The binder covered one face of a β-sheet, its exposed edge strand and part of a neighbouring helix. Aromatic side chains lay across this surface, with charged ones around the rim. The target was an ABM domain-containing protein from Gemmatimonas.

Target sequence: MARALTIVERQVPDAERAAYFAALPQRKQRASAVPAHFWVFEHASERGRFIEFTEAGSETELAAVHGQDMSASCWHEVQGG

Starting minibinder, 77 residues: MTIEELIKGLREVAAELAKEGWIMPDQDPPISSEKQKAEDIESGLNGIAAIASPETQRKADALRSKVREFKAALAAS

A model of the two together, with the target as the first chain:
């Protein structure tokens, strides 16, 4: 069974930054309940530019995390090594 | 290895990723079983590997192997 993931880029204004970070634990906890996994990375030189990874064992679980069908934006793990 | 050592390893791989232009904010695994924490770490390493240089990918893969060994040992006990 191929794992599925979405990669979403987001720009977070400085005024919203504290709220964004405060919400991350809840987003991670909600993903884990599906079950799925949520991880975030920030660009080192472009402050406020984030990449949000969501990964699940199926497209169905991935859609449940996002609360919508993500098939058009979904990536599948390539089998390898 | 313990789950705490795997989390520390993840932070070390994330430090290498930071040198390549991506910062991993503090994101501890959810409060959950050790198995679920290990699965979350494994997924985070998959995310790092997706955007990292080959050198950092190798480090992420090496730690992922240790995460899989931890999960196997946990299942055997």
């Amino acid at each position: 069974m191929a794992r599925a993931l979405t990669i979403v880029e987001r720009q977070v204004p400085d005024a919203e930054r504290a709220a964004y970070f405060a919400a991350l634990p809840q987003r991670k906890q909600r993903a884990s309940a599906v079950p799925a996994h949520f991880w975030v990375f920030e660009h080192a030189s472009e402050r406020g530019r984030f990449i949000e990874f969501t990964e699940a064992g199926s497209e169905t679980e991935l859609a449940a995390v996002h609360g919508q069908d993500m098939s058009a934006s979904c990536w599948h793990e390539v089998q390898g090594g | 290895m313990t789950i705490e050592e795997l989390i520390k390893g993840l932070r070390e791989v994330a430090a290498e990723l930071a040198k390549e232009g991506w910062i991993m904010p503090d994101q501890d695994p959810p409060i959950s079983s050790e198995k679920q924490k290990a699965e979350d770490i494994e997924s985070g390493l998959n995310g790092i590997a997706a955007i990292a240089s080959p050198e950092t990918q190798r480090k992420a893969d090496a730690l992922r192997s240790k995460v899989r060994e931890f999960k196997a040992a946990l299942a055997a006990s």

All structures and outcomes here were predictions, with no binding experiment behind them.

At the start, a short binder strand paired with the sheet's edge, while binder L17, W22, M24, I48 and I51 surrounded target F41. Each mutant was compared with the parent, meaning the best design up to that point. Swaps always name binder residues.

## Mutant 1: M24Q+P30N

Incorporating M24Q+P30N was predicted to reduce affinity sharply. In the parent, M24 lay against target W39 and F41, and loop residue P30 against target Q29. The mutant could not be placed reliably. A polar amide probably suited the two aromatic rings less well than methionine, though losing proline's rigidity may also have mattered.

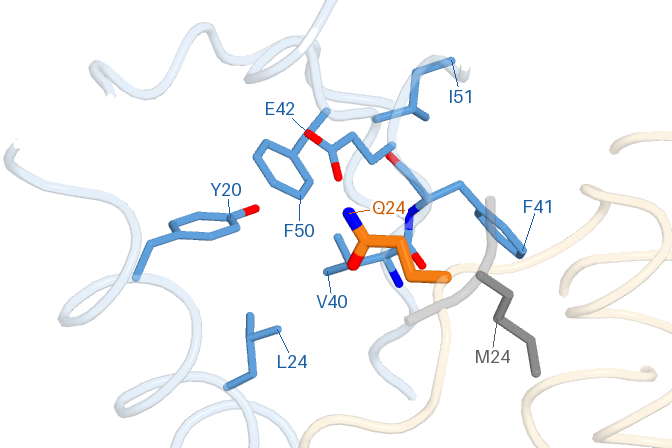
M24Q laid onto the parent's pose, with the old side chain gray, the new one orange and target residues, including V40 and F41, blue. Each close-up shows one of several predicted models, with close polar atoms joined by dashes; the description keeps to bonds found in a majority of the models.

## Mutant 2: G21S+Q27F

For G21S+Q27F, binding was expected to be far weaker than the parent's. Both loop positions had hydrogen-bonded to the target's backbone, binder G21 to A44 and binder Q27 to V40. No convincing complex emerged. Serine permits fewer backbone angles than glycine, and phenylalanine replaces an amide with a bulky ring, so either could have disturbed the fit.

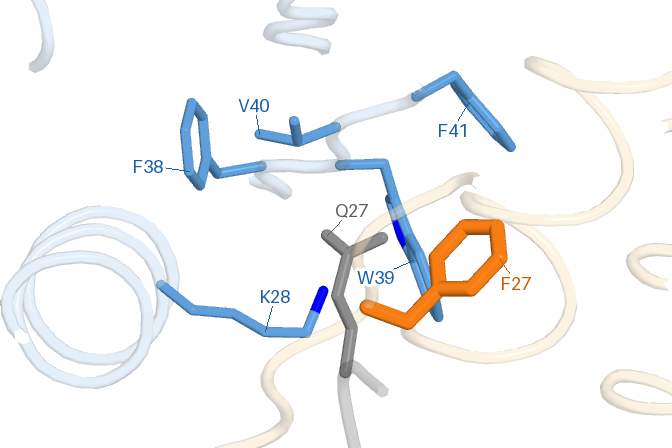
Q27F laid onto the parent's pose, near target K28, W39 and V40.

## Mutant 3: W22Y+D40H

The predicted effect of W22Y+D40H on affinity was strongly detrimental. On the binder's strand, W22 had covered target F41, E42, H43 and I51. From its second helix, D40 had formed a salt bridge with target K28 and hydrogen bonds with target H37 and W39. The new pose was uncertain, leaving both the smaller ring and the lost charge as suspects.

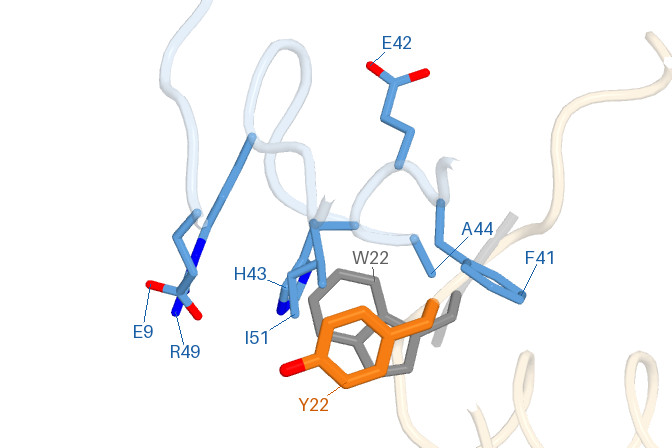
W22Y beside target F41, E42, H43 and I51.

## Mutant 4: L17W+P30S

L17W+P30S was flagged as far down in predicted affinity. L17, in the binder's first helix, had rested on target F41, where tryptophan may have been too large. Serine may also have loosened the loop beside target Q29, but there was no dependable pose to check either idea against.

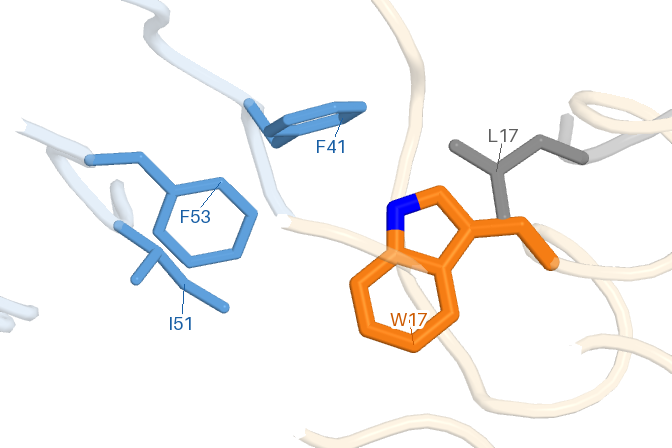
L17W near target F41, I51 and F53.

## Mutant 5: D40Q+G47L

Introducing D40Q+G47L greatly lowered computed affinity. Glutamine could not preserve the salt bridge to target K28, and leucine added bulk to the second helix where glycine had only grazed target F53. Either might explain why no clear binding mode was found.

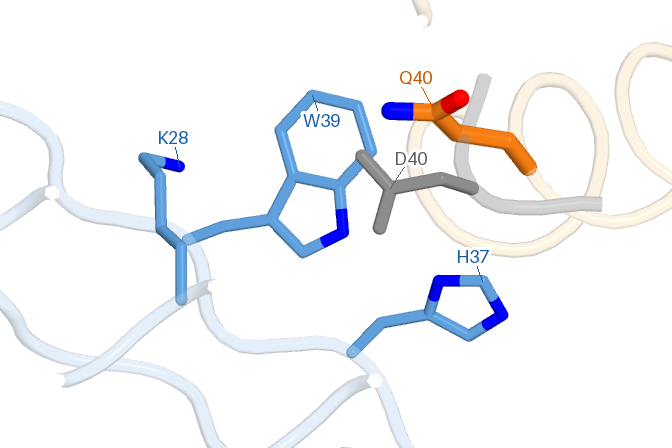
D40Q with target K28, H37 and W39.

## Mutant 6: K8E+M24A

The K8E+M24A mutant was expected to bind more weakly than the parent. Binder K8, in the first helix, had no lasting target contact, so suspicion fell on alanine being too short to cover target W39 and F41. The pose was unreliable, however, and the charge reversal could have contributed.

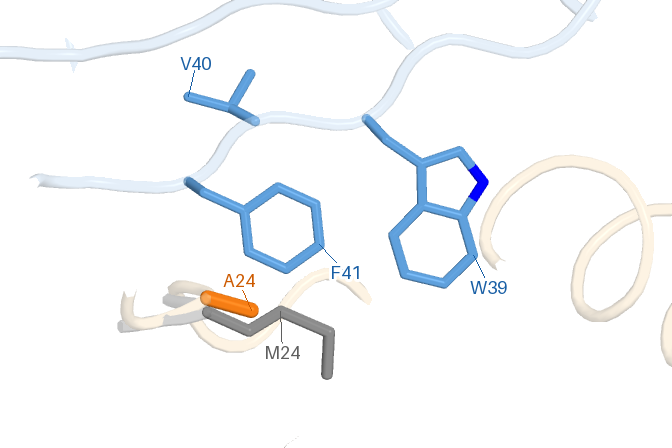
M24A beside target W39, V40 and F41.

## Mutant 7: D28I+E39D

The modelled effect of D28I+E39D on affinity was beneficial, and this mutant became the parent. Binder loop residue 28 still brushed target K28 and now also grazed target W39, a reasonable neighbour for isoleucine. Binder helix residue 39 remained only just in reach of target H37. Elsewhere, binder P25 lost its packing with target F21, and binder I51 with target F53. These contacts did not readily explain the gain.

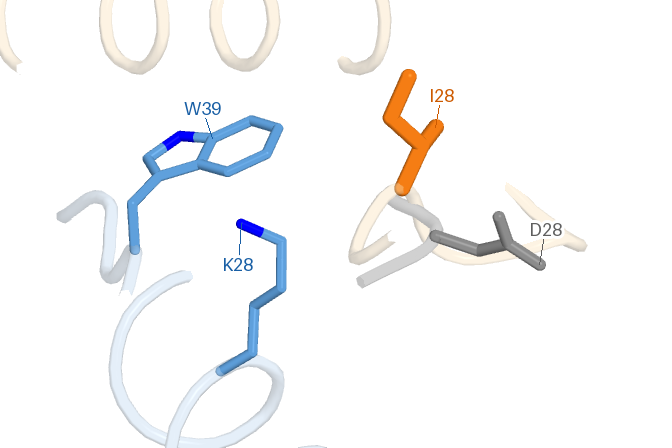
D28I near target K28 and W39.

## Mutant 8: Q27L+D40F

Q27L+D40F came back with predicted affinity steeply down. Binder Q27 had touched target K28, W39 and V40, while binder D40 had made polar bonds to target K28, H37 and W39. No trustworthy pose remained with two hydrophobic replacements, suggesting that this patch needed polar partners despite its aromatic rings.

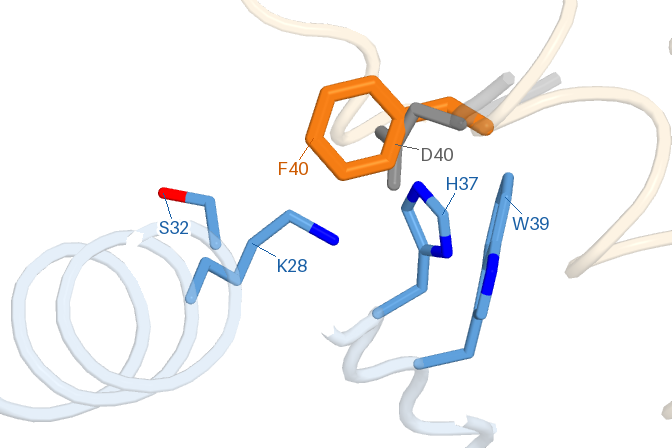
D40F among target K28, S32, H37 and W39.

## Mutant 9: Q27V+I28T

Incorporating Q27V+I28T left predicted affinity about the same, and the parent was retained. Valine lost the hydrogen bond to target V40 and only skimmed target W39, while threonine lightly touched target K28. Binder P25 regained target F21, but binder N46 lost its hydrogen bond to target E55. Glutamine at binder position 27 thus appeared dispensable, at least in this combination.

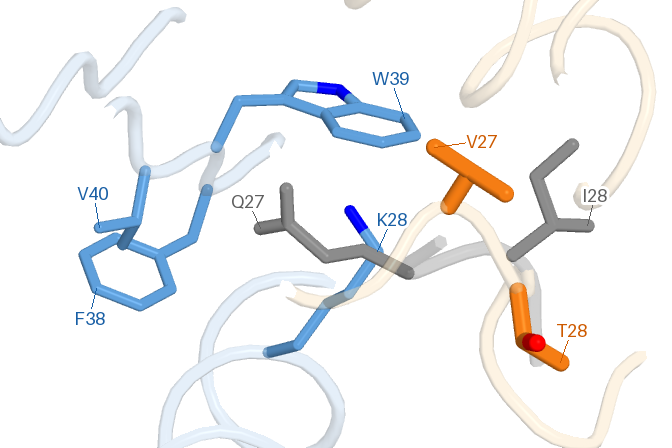
Q27V+I28T beside target K28, W39 and V40.

## Mutant 10: N46D+R68G

For N46D+R68G, expected binding was much weaker than the parent's. N46, in the binder's second helix, had hydrogen-bonded to target E55, which aspartate would probably repel. Binder R68 had no regular target contact, but glycine could have destabilized the third helix. The mutant's placement was unresolved.

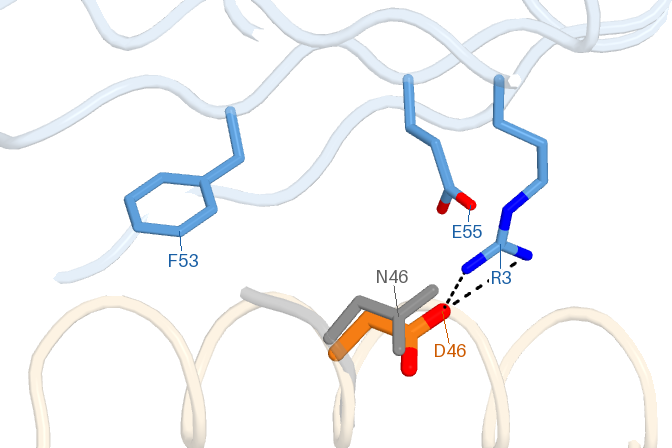
N46D near target R3, F53 and E55.

## Mutant 11: Q27L+G47P

The computed effect of Q27L+G47P on affinity was severely detrimental. Leucine removed the amide beside target V40, and proline entered the second helix where glycine had approached target F41 and F53. No credible pose resulted. Since losing that glutamine had been tolerated once, helix disruption seemed the likelier cause, though it was not tested alone.

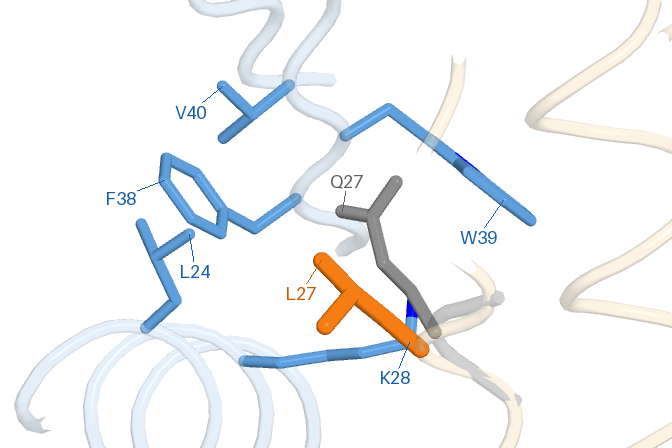
Q27L with target K28, W39 and V40.

## Mutant 12: P25Y+N46K

P25Y+N46K was flagged as far up in predicted affinity and became the parent. Binder P25 had simply rested on target V40. Tyrosine added a backbone hydrogen bond to that residue, packed against target F21 and E42, and hydrogen-bonded to the latter. Unlike proline, it has a backbone NH, which plausibly extended the strand pairing.

Binder K46 replaced a hydrogen bond to target E55 with salt bridges to target E55 and E77, although it sat near the like charge of target R3. Binder W22 also reached target R49, and binder R64 paired with target E77. The gain could not be assigned to one swap.

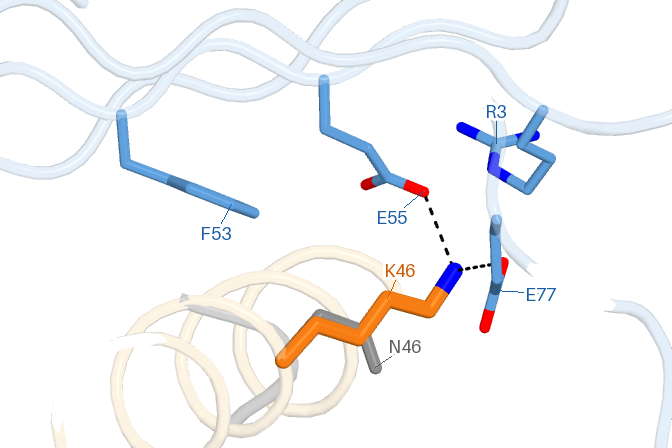
N46K among target R3, E55 and E77.

## Mutant 13: W22F+S43D

Adding W22F+S43D was predicted to cut affinity heavily. Phenylalanine kept contact with target F41 and I51 but lost target E42, H43 and R49. In the second helix, serine's hydrogen bond to target E55 gave way to two neighbouring negative charges. Reduced coverage and repulsion probably outweighed aspartate's new contact with target W39.

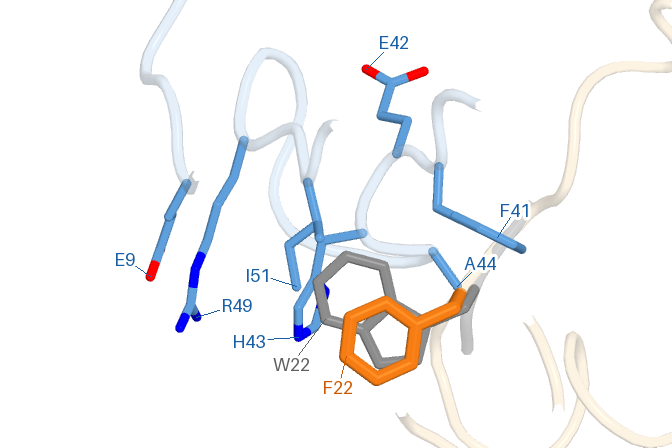
W22F beside target F41, E42, H43, R49 and I51.

## Mutant 14: S32W+K46N

The S32W+K46N mutant was expected to bind more strongly than the parent, and replaced it. Binder S32, in a loop, had made no stable target contact, whereas tryptophan lay against K28 and S32 of the target's helix. Restoring asparagine recovered the hydrogen bond to target E55, while the salt bridges from binder positions 46 and 64 disappeared. The added packing, relief from the charge of target R3, or both may have more than compensated.

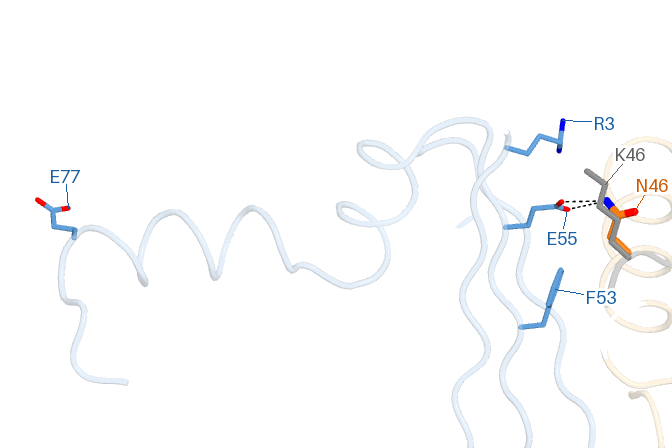
K46N with target R3, E55 and E77.

## Mutant 15: G21E+Y25V

The predicted effect of G21E+Y25V on affinity was detrimental. Both positions kept their backbone hydrogen bonds, and glutamate gained contact with target H43. Valine still reached target F21 but lost tyrosine's packing and hydrogen bond with target E42. That loss, or strain from replacing a loop glycine, may have outweighed new contacts from binder D26, including a salt bridge to target K28.

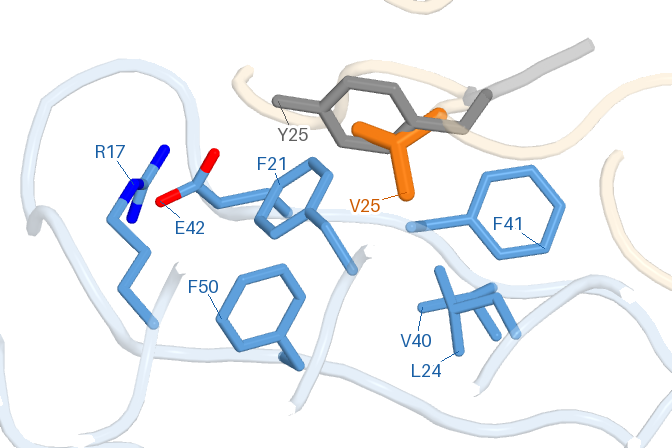
Y25V near target F21, V40 and E42.

## Mutant 16: S43H+I51M

S43H+I51M registered a drop in computed affinity. Both second-helix positions kept their partners: histidine met target H37 and E55, while methionine covered target F41 and added target F53. However, binder Y25 lost its backbone hydrogen bond to target V40. The replacements may have shifted the binder enough to loosen the strand pairing.

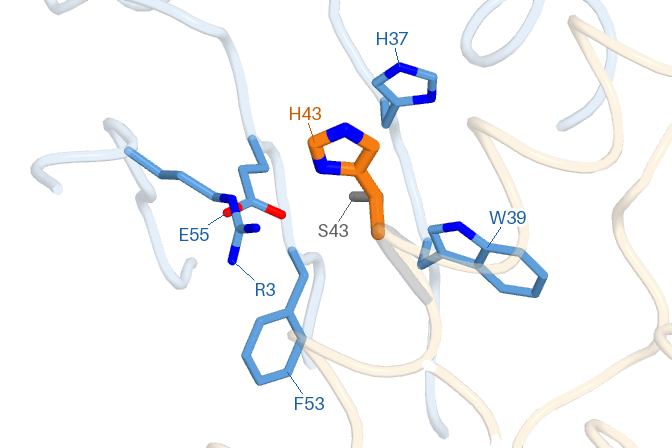
S43H among target H37, W39 and E55.

## Mutant 17: Q27E+N46R

Incorporating Q27E+N46R was predicted to reduce affinity. Glutamate only grazed target K28, against which glutamine had packed. Arginine formed a salt bridge with target E55 but, like lysine before it, approached target R3. Looser loop packing or that repulsion could have offset the new ion pair.

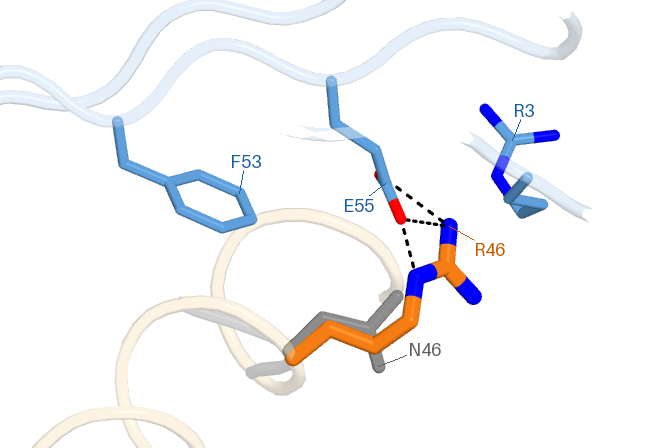
N46R beside target R3, F53 and E55.

## The design and its interface

Mutant 14 was the best overall, with far better predicted binding than the start and a confidently modelled interface. It carried P25Y+D28I+S32W+E39D.

Final sequence: MTIEELIKGLREVAAELAKEGWIMYDQIPPIWSEKQKADDIESGLNGIAAIASPETQRKADALRSKVREFKAALAAS

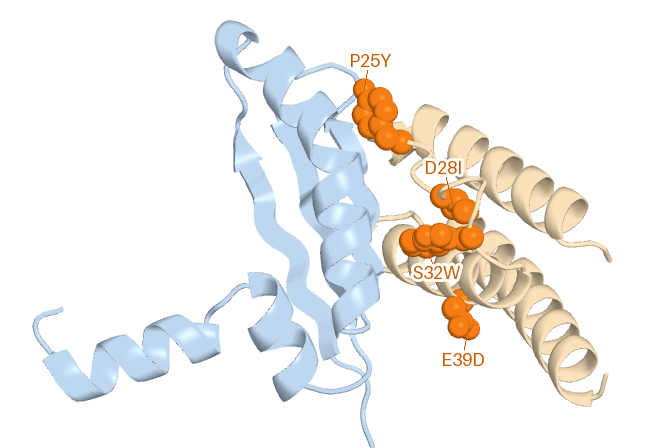
The final complex, with the target pale blue, the binder pale orange and side chains that differ from the start as orange spheres.

The predictions favored a binder that continued the target's sheet, with backbone hydrogen bonds from binder positions 21, 23 and 25 to target A44, E42 and V40. Along that stretch they favored glycine at 21, a broad tryptophan at 22, methionine at 24, and tyrosine at 25 reaching both target F21 and E42. Hydrophobic binder residues L10, L17, I28, I48 and I51 helped cover target W39 and F41, and binder W32 extended the interface along the target's helix.

At the polar rim, the favored binder had aspartate at 40 for target K28 and H37, and small neutral hydrogen-bonding residues, S43 and N46, for target E55. Because swaps came in pairs, each preference remained an inference. Taken together, the predictions argued against shrinking binder positions 22, 24 or 25, removing the charge at 40, placing acids at 43 or 46, adding bulk at 17, 43 or 47, and putting proline in the second helix.